# Shaping a minibinder for phosphoglycerate mutase

This site on phosphoglycerate mutase from Paracoccaceae poses a problem of mixed chemistry. Arginines, histidines and acidic side chains share the surface with prolines and aromatic rings, so a binder has to cover nonpolar patches without stranding charges away from water.

Target sequence: MRHTHADWAPGQDDHARPLSPRGQDEARRLGNWLRKSGHLPSHALVSDAKRTGQSFAALALSCPADALAELYLAEPASLRAAINAQRNTDCLLLLAHNPGIAELASALVQTPPAHAAFYTYPPGATLVLNCDPQGGTAQLIDFTTPADLAPQKRAPKGPI

Starting minibinder, 64 residues: MKNITKEEFLAAYEEYKKANAKHADQVERGFKKAMKGGGFFEEFLEWRAEGLSDEQVFHEYFLS

Predicted complex (target, then binder):
Amino acid sequence: MRHTHADWAPGQDDHARPLSPRGQDEARRLGNWLRKSGHLPSHALVSDAKRTGQSFAALALSCPADALAELYLAEPASLRAAINAQRNTDCLLLLAHNPGIAELASALVQTPPAHAAFYTYPPGATLVLNCDPQGGTAQLIDFTTPADLAPQKRAPKGPI
Amino acid sequence: MKNITKEEFLAAYEEYKKANAKHADQVERGFKKAMKGGGFFEEFLEWRAEGLSDEQVFHEYFLS
């Protein structure tokens, strides 16, 4: 999962950049979707940035989470190393940033979803995979964005 | 809406990549991926029409 919509202010410390009110609502809807679809994480690895921590909190999940500095704007290799360190996890949530989370999604999935947003990977983009225990590529189970979950919007405005 | 050409869009991207040289390889990979979908230039134009700067749009796609 990529964090949801964040506030934009020039000269603000990027690591401290918070979710917008829109991003709070988007993460709440993503949490509802995870529960309704049965894609419930048993553990989460979350970047220690403000916006990723706030996204996880707004999901309202009951699973334990680790806040990890190494996930902040991380390269795909660092994200994959963090996943590989989580042994015996039935369902792992990784909550991080572009472009690394988007590149990792492309590297892991056997066949890309038939969804244009998979390529731009907007805020709140969420990929669900069934992973081989031996590693390698993974089977696509689901892909959604906050725009797909919003009854209030018919057309996207910018990244979502 | 301003009439920005695809050439001007690519030039704006190169300026963004220069401004973010510490992440240049990450940004370039993200750009190649975003362009694969075929819709990124139109999404970029929509954000410009809503008042975002070129830097703000590229940052939202590539370093956020």

All structures here are computed, and every effect on binding is a prediction rather than a measurement. Each variant is made from the running best, initially the starting design, and compared with it. Substitutions are always in the binder.

## Helix 2 and the flanks of the site

The first variant changes A to L at position 34 in helix 2 and Q to E at position 56 in helix 4. A34 grazes target Y119 and T120, while Q56 rests on target W8. The calculation is indifferent to the pair. E56 keeps the tryptophan contact and L34 only brushes target T120, so its added bulk seems to find little use.

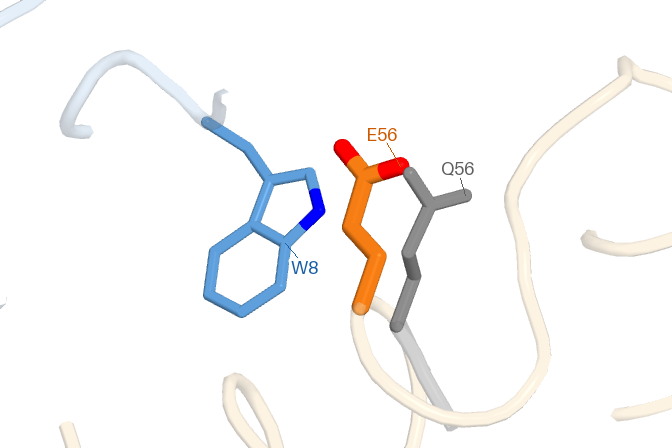
Q to E at position 56 beside target W8, with the old side chain gray, the new one orange and target residues blue. Dashes in these pictures mark polar contacts in a single prediction; the description keeps to bonds found in a majority of the models.

Next, Q to R at position 26 accompanies Q to V at position 56, beside target W8. In helix 2, Q26 hydrogen-bonds to the backbone of target L73 and lies against E75 and P99. The variant ranks level with the start. R26 retains the hydrogen bond and forms a salt bridge with target E75, and V56 still meets the tryptophan. Competition from water may limit the bridge's value.

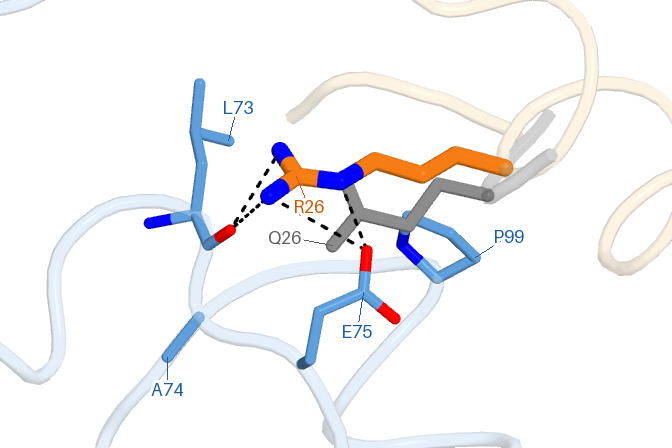
Q to R at position 26, with target L73, E75 and P99.

Binder R29, in helix 2, forms salt bridges with target E75 and E103, while E43 in helix 3 skims target T120. Changing R to F at position 29 and E to N at position 43 makes no appreciable difference to the prediction. F29 leans on target E103 and N43 has no stable partner, suggesting that the bridges are dispensable.

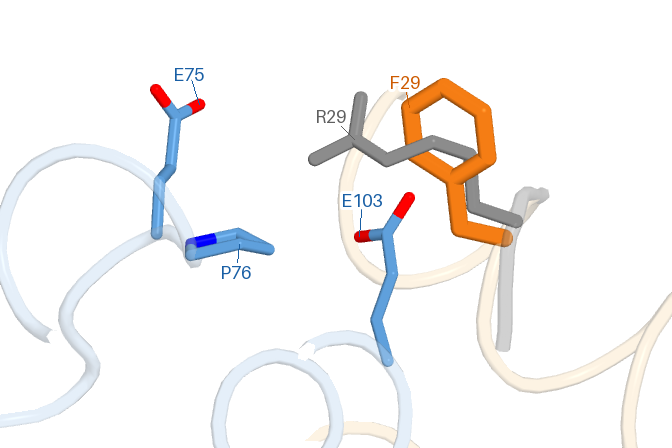
R to F at position 29, with target E75, P76 and E103.

## The C-terminal end and its neighbors

In helix 4, Y to F at position 61 is paired with F to Y at position 62. Y61 contacts target T120 and P159 and bonds through its backbone to target N98, while F62 lightly touches target N98 and P99. The calculation has no preference. F61 keeps the backbone bond and the threonine contact, and Y62 stays marginal, so neither hydroxyl appears important.

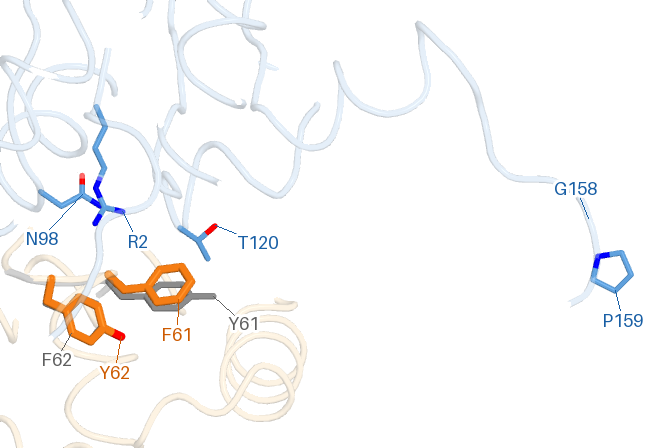
Y to F at position 61 and F to Y at position 62, with target N98, T120 and P159.

Another variant combines Q to R at position 26, by target L73 and E75, with S to Y at position 64. The binder's terminal S64 hydrogen-bonds to target R2, H3, R17 and N98. The result is a tie. R26 again bridges to target E75, while Y64 lies against target D14 and L73 and bonds through its backbone to H3 and R51, perhaps replacing what serine provides.

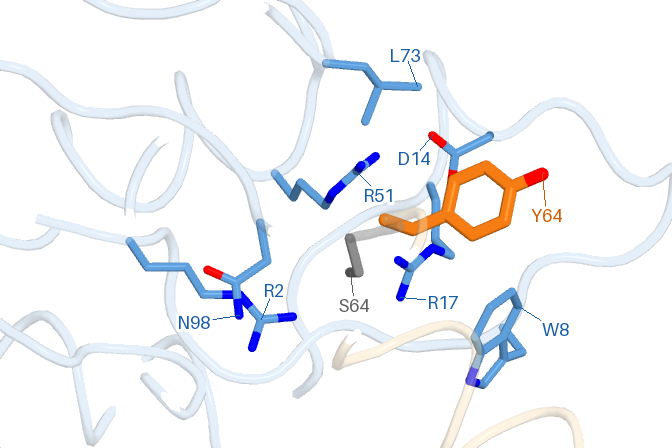
S to Y at position 64, with target D14, R17, R51 and L73.

S to T at position 64 alone adds a methyl group within that same polar network. This variant is disfavored by the calculation, and no reliable bound arrangement emerges. Since the larger tyrosine is tolerated, branching next to the backbone is a likelier problem than size.

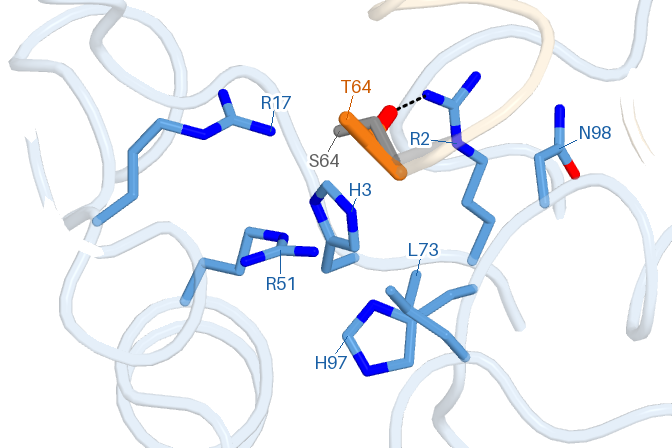
S to T at position 64, with target R2, H3, R17 and N98.

E to F at position 60 replaces a glutamate that pairs with target R17 and bonds through its backbone to target R2. Predicted binding is essentially unchanged. F60 preserves the backbone bond and meets target W8, P159 and I160, so nonpolar contact may offset the lost salt bridge.

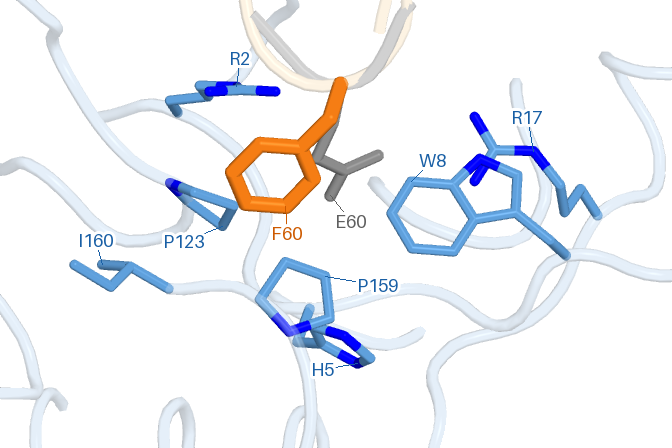
E to F at position 60, with target R2, W8, R17, P159 and I160.

Y to S at position 61 removes the ring that covers target T120 and P159. It comes with L to R at position 63, where leucine loosely borders target D14, R51, L73 and N98. The pair is neither favored nor disfavored. Both new residues make only faint contact and the backbone bond to target N98 disappears, so the contacts do not explain this tolerance.

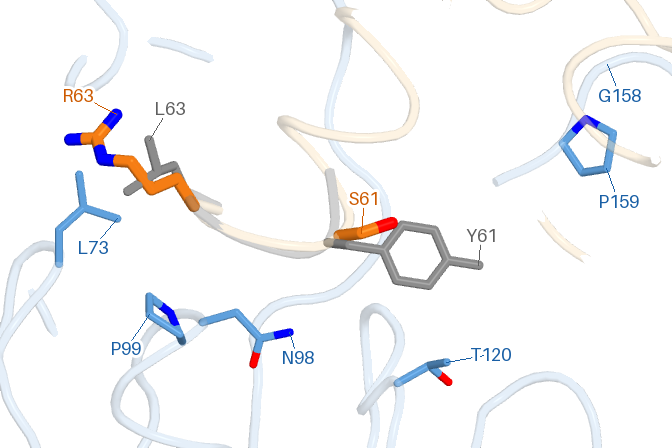
Y to S at position 61 and L to R at position 63, with target L73, N98 and T120.

E to D at position 43 and F to R at position 62 alter residues that just reach the target, the former at T120 and the latter at N98 and P99. The calculation disfavors this variant and cannot place it with confidence. Putting a charge in place of a nonpolar ring may be costly, but this pair cannot separate the two effects.

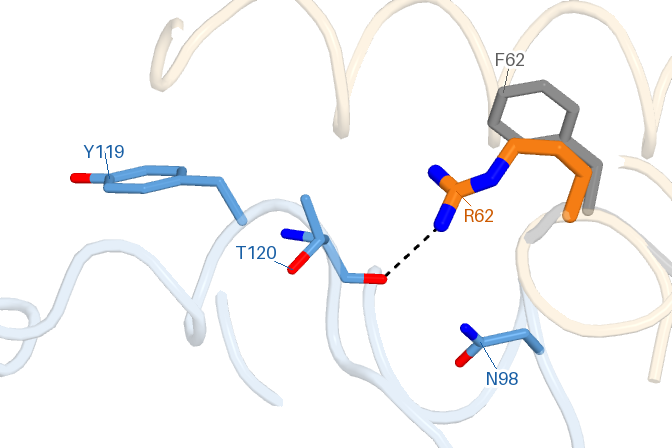
F to R at position 62, with target N98, Y119 and T120.

At the same lightly touching positions, E to D at position 43 now joins F to Y at position 62. This combination matches the running best. D43 has no lasting contact, and Y62 grazes target N98 and P99. Aspartate's acceptability here points toward arginine as the previous variant's liability.

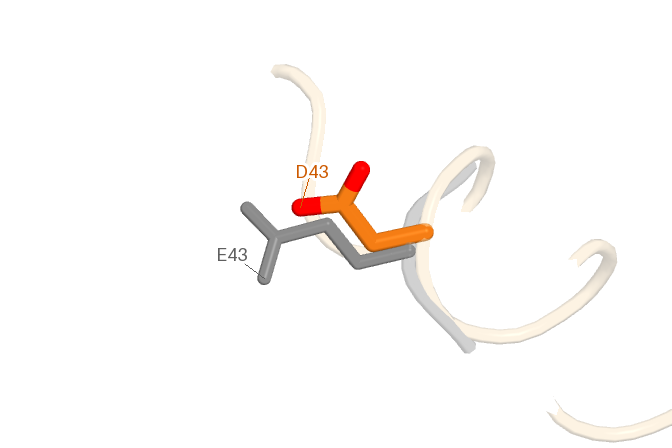
E to D at position 43, with the old binder laid onto the new pose and no target residue near enough to draw.

## Target W8 and the acidic patch

W to M at position 47 is tested with Q to W at position 56. W47, in helix 3, sits against target G158 and P159, and Q56 against target W8. The ranking holds steady. M47 makes no persistent contact, whereas W56 spans target H5 and W8. A loss and a gain may cancel, or both may matter little.

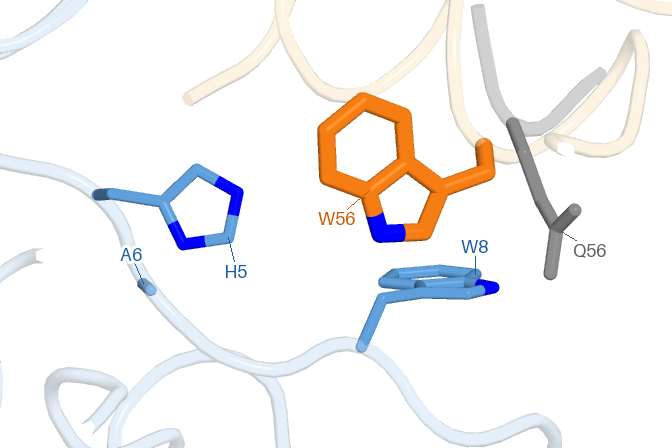
Q to W at position 56, with target H5, A6 and W8.

Q to M at position 26 and R to N at position 29 replace the side chains that bond to the target's L73 backbone and bridge to its E75 and E103. The calculation again registers no real change. M26 lies on target E75 and P99, and N29 hydrogen-bonds to target E103. This acidic patch apparently needs no positive partner.

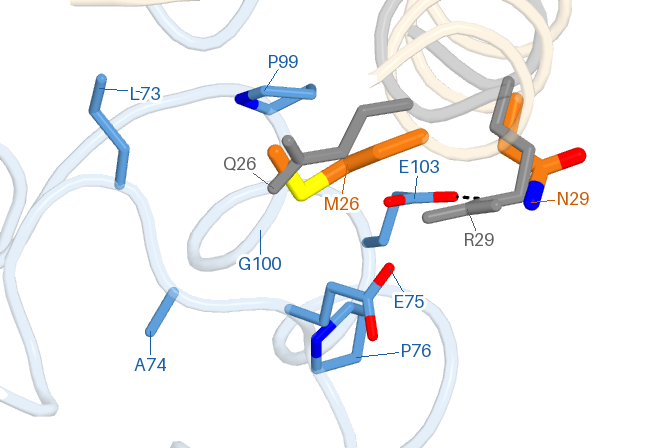
Q to M at position 26 and R to N at position 29, with target L73, E75, P99 and E103.

On its own, Q to E at position 56 puts a charge where glutamine meets target W8. The effect is neutral, and the start remains the running best. Binder E56 and E55 both touch the ring, which seems to accept quite varied neighbors.

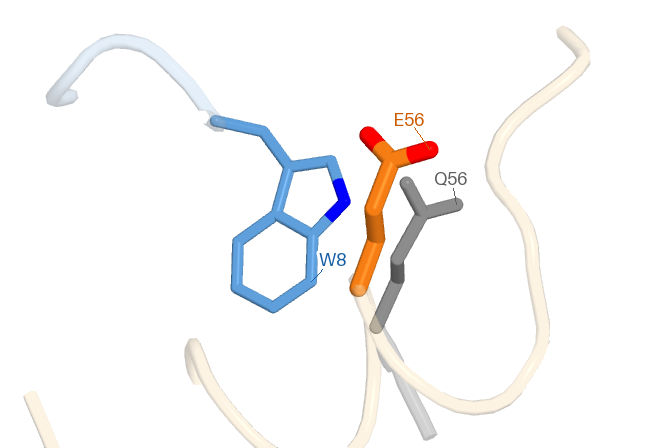
Q to E at position 56, beside target W8.

## Around target P99 and Y119

F to L at position 62 shrinks a side chain that only skirts target N98 and P99. The substitution is favored by the calculation and is carried forward. L62 is just as peripheral, but binder S64 gains a hydrogen bond to target R51 and binder E55 reaches target W8. The benefit may be indirect, with leucine seating helix 4 and the tail better than either aromatic residue does.

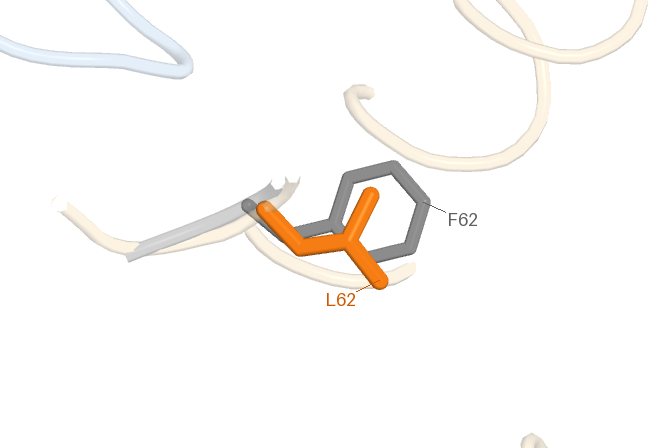
F to L at position 62, with no target residue near enough to draw.

K to L at position 33 changes a helix 2 lysine that lies across target A102 and Y119 and hydrogen-bonds to target S106 and the F118 backbone. The calculation strongly favors this variant, which becomes the running best. L33 gives up those bonds and nestles against target A102, E103 and Y119. Leucine probably covers this largely nonpolar patch without the cost of stripping water from a charge.

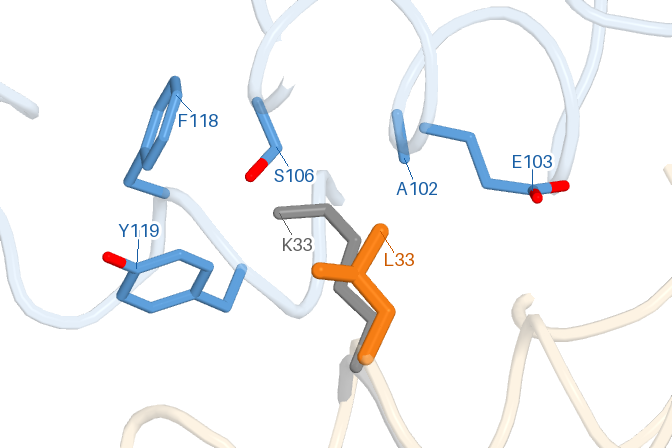
K to L at position 33, with target A102, E103, S106, F118 and Y119.

L to R at position 62 revisits the fringe of target N98 and P99. It is heavily disfavored, so leucine stays. R62 itself hardly engages the target, but binder Y61 loses its backbone bond to target N98, S64 its bond to target R51, and W47 its contact with target I160. A long, charged side chain plausibly unsettles the packing around helix 4, consistent with the earlier arginine variant.

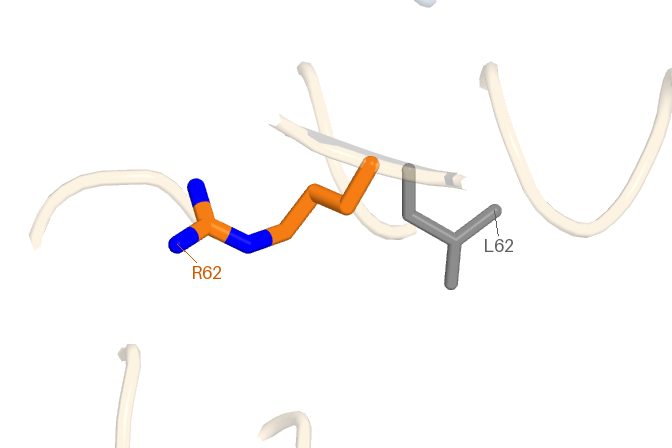
L to R at position 62, with no target residue within drawing range.

G to F at position 30 adds a ring where helix 2 passes lightly over target P99. The calculation disfavors it by a wide margin, and glycine is retained. F30 contacts target N98, P99 and A102, but binder L33 loses target A102 and Q26 loses its bond to target L73. The ring seems to act as a wedge, making contacts at its neighbors' expense.

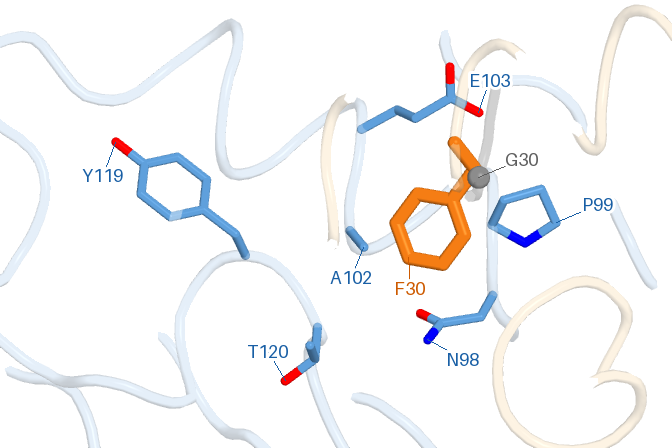
G to F at position 30, with target N98, P99 and A102.

## Helix 3 and the charged margins

G to T at position 39 comes with W to K at position 47, both in helix 3. In the running best, G39 has no regular target partner and W47 rests on target H5 and I160. The pair is favored by the calculation, and both substitutions are kept. T39 hydrogen-bonds to the backbone of target A116, while K47 sits near the like-charged target R22 and binder E60 loses its salt bridges to target R2 and R17. The new bond may outweigh these apparent costs, but neither substitution can be credited alone.

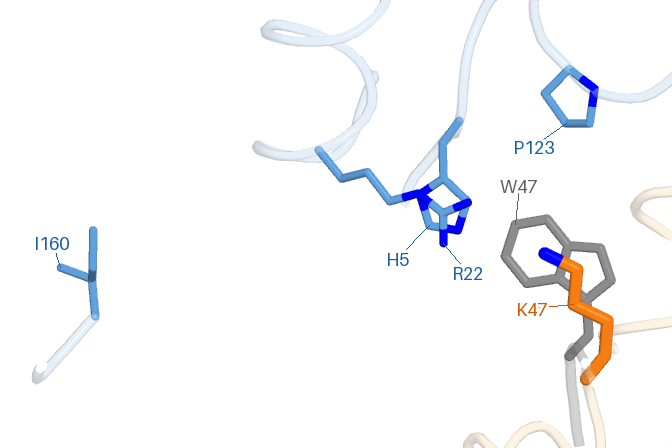
W to K at position 47, with target H5, R22, P123 and I160.

R to K at position 29 conserves the charge that pairs with target E75 and E103. The calculation rates the two designs about equally, so arginine remains. K29 forms neither bridge and scarcely reaches target E103, another sign that these charge pairs add little.

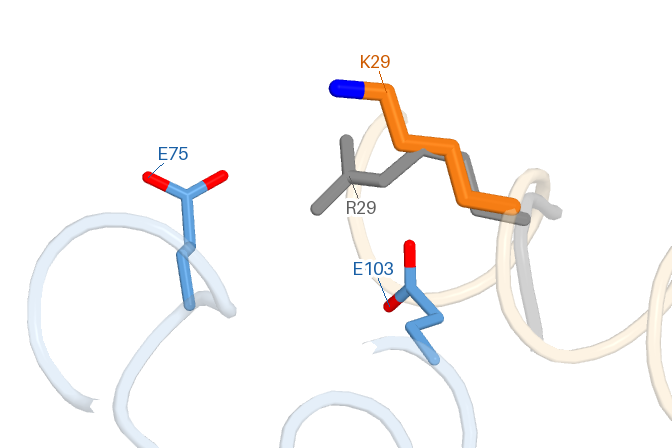
R to K at position 29, with target E75 and E103.

## The whole interface

The overall best design carries L33, T39, K47 and L62. It is strongly favored over the start, and its interface is modeled with confidence.

Final sequence: MKNITKEEFLAAYEEYKKANAKHADQVERGFKLAMKGGTFFEEFLEKRAEGLSDEQVFHEYLLS

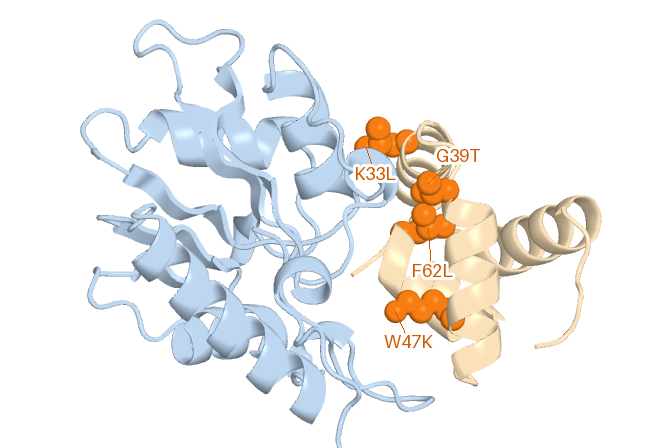
The final complex, with the target pale blue, the binder pale orange and side chains that differ from the start as orange spheres.

The predictions favor leucine at two binder positions. At 33 it directly covers the patch around target A102 and Y119, and at 62 it appears to support the neighboring contacts. These include the Y61 backbone bond to target N98 and the hydrogen bonds from terminal S64 to target R2, H3, R17, R51 and N98. Threonine at 39, bonded to the target's A116 backbone, is favored together with lysine at 47.

Binder positions 26, 29, 56 and 60 also touch the target but accept varied chemistry, and their salt bridges seem to add little predicted affinity. The calculations argue against a bulky ring in place of glycine at 30, arginine at 62 and threonine at 64, and they much prefer a nonpolar leucine to a charged lysine at 33.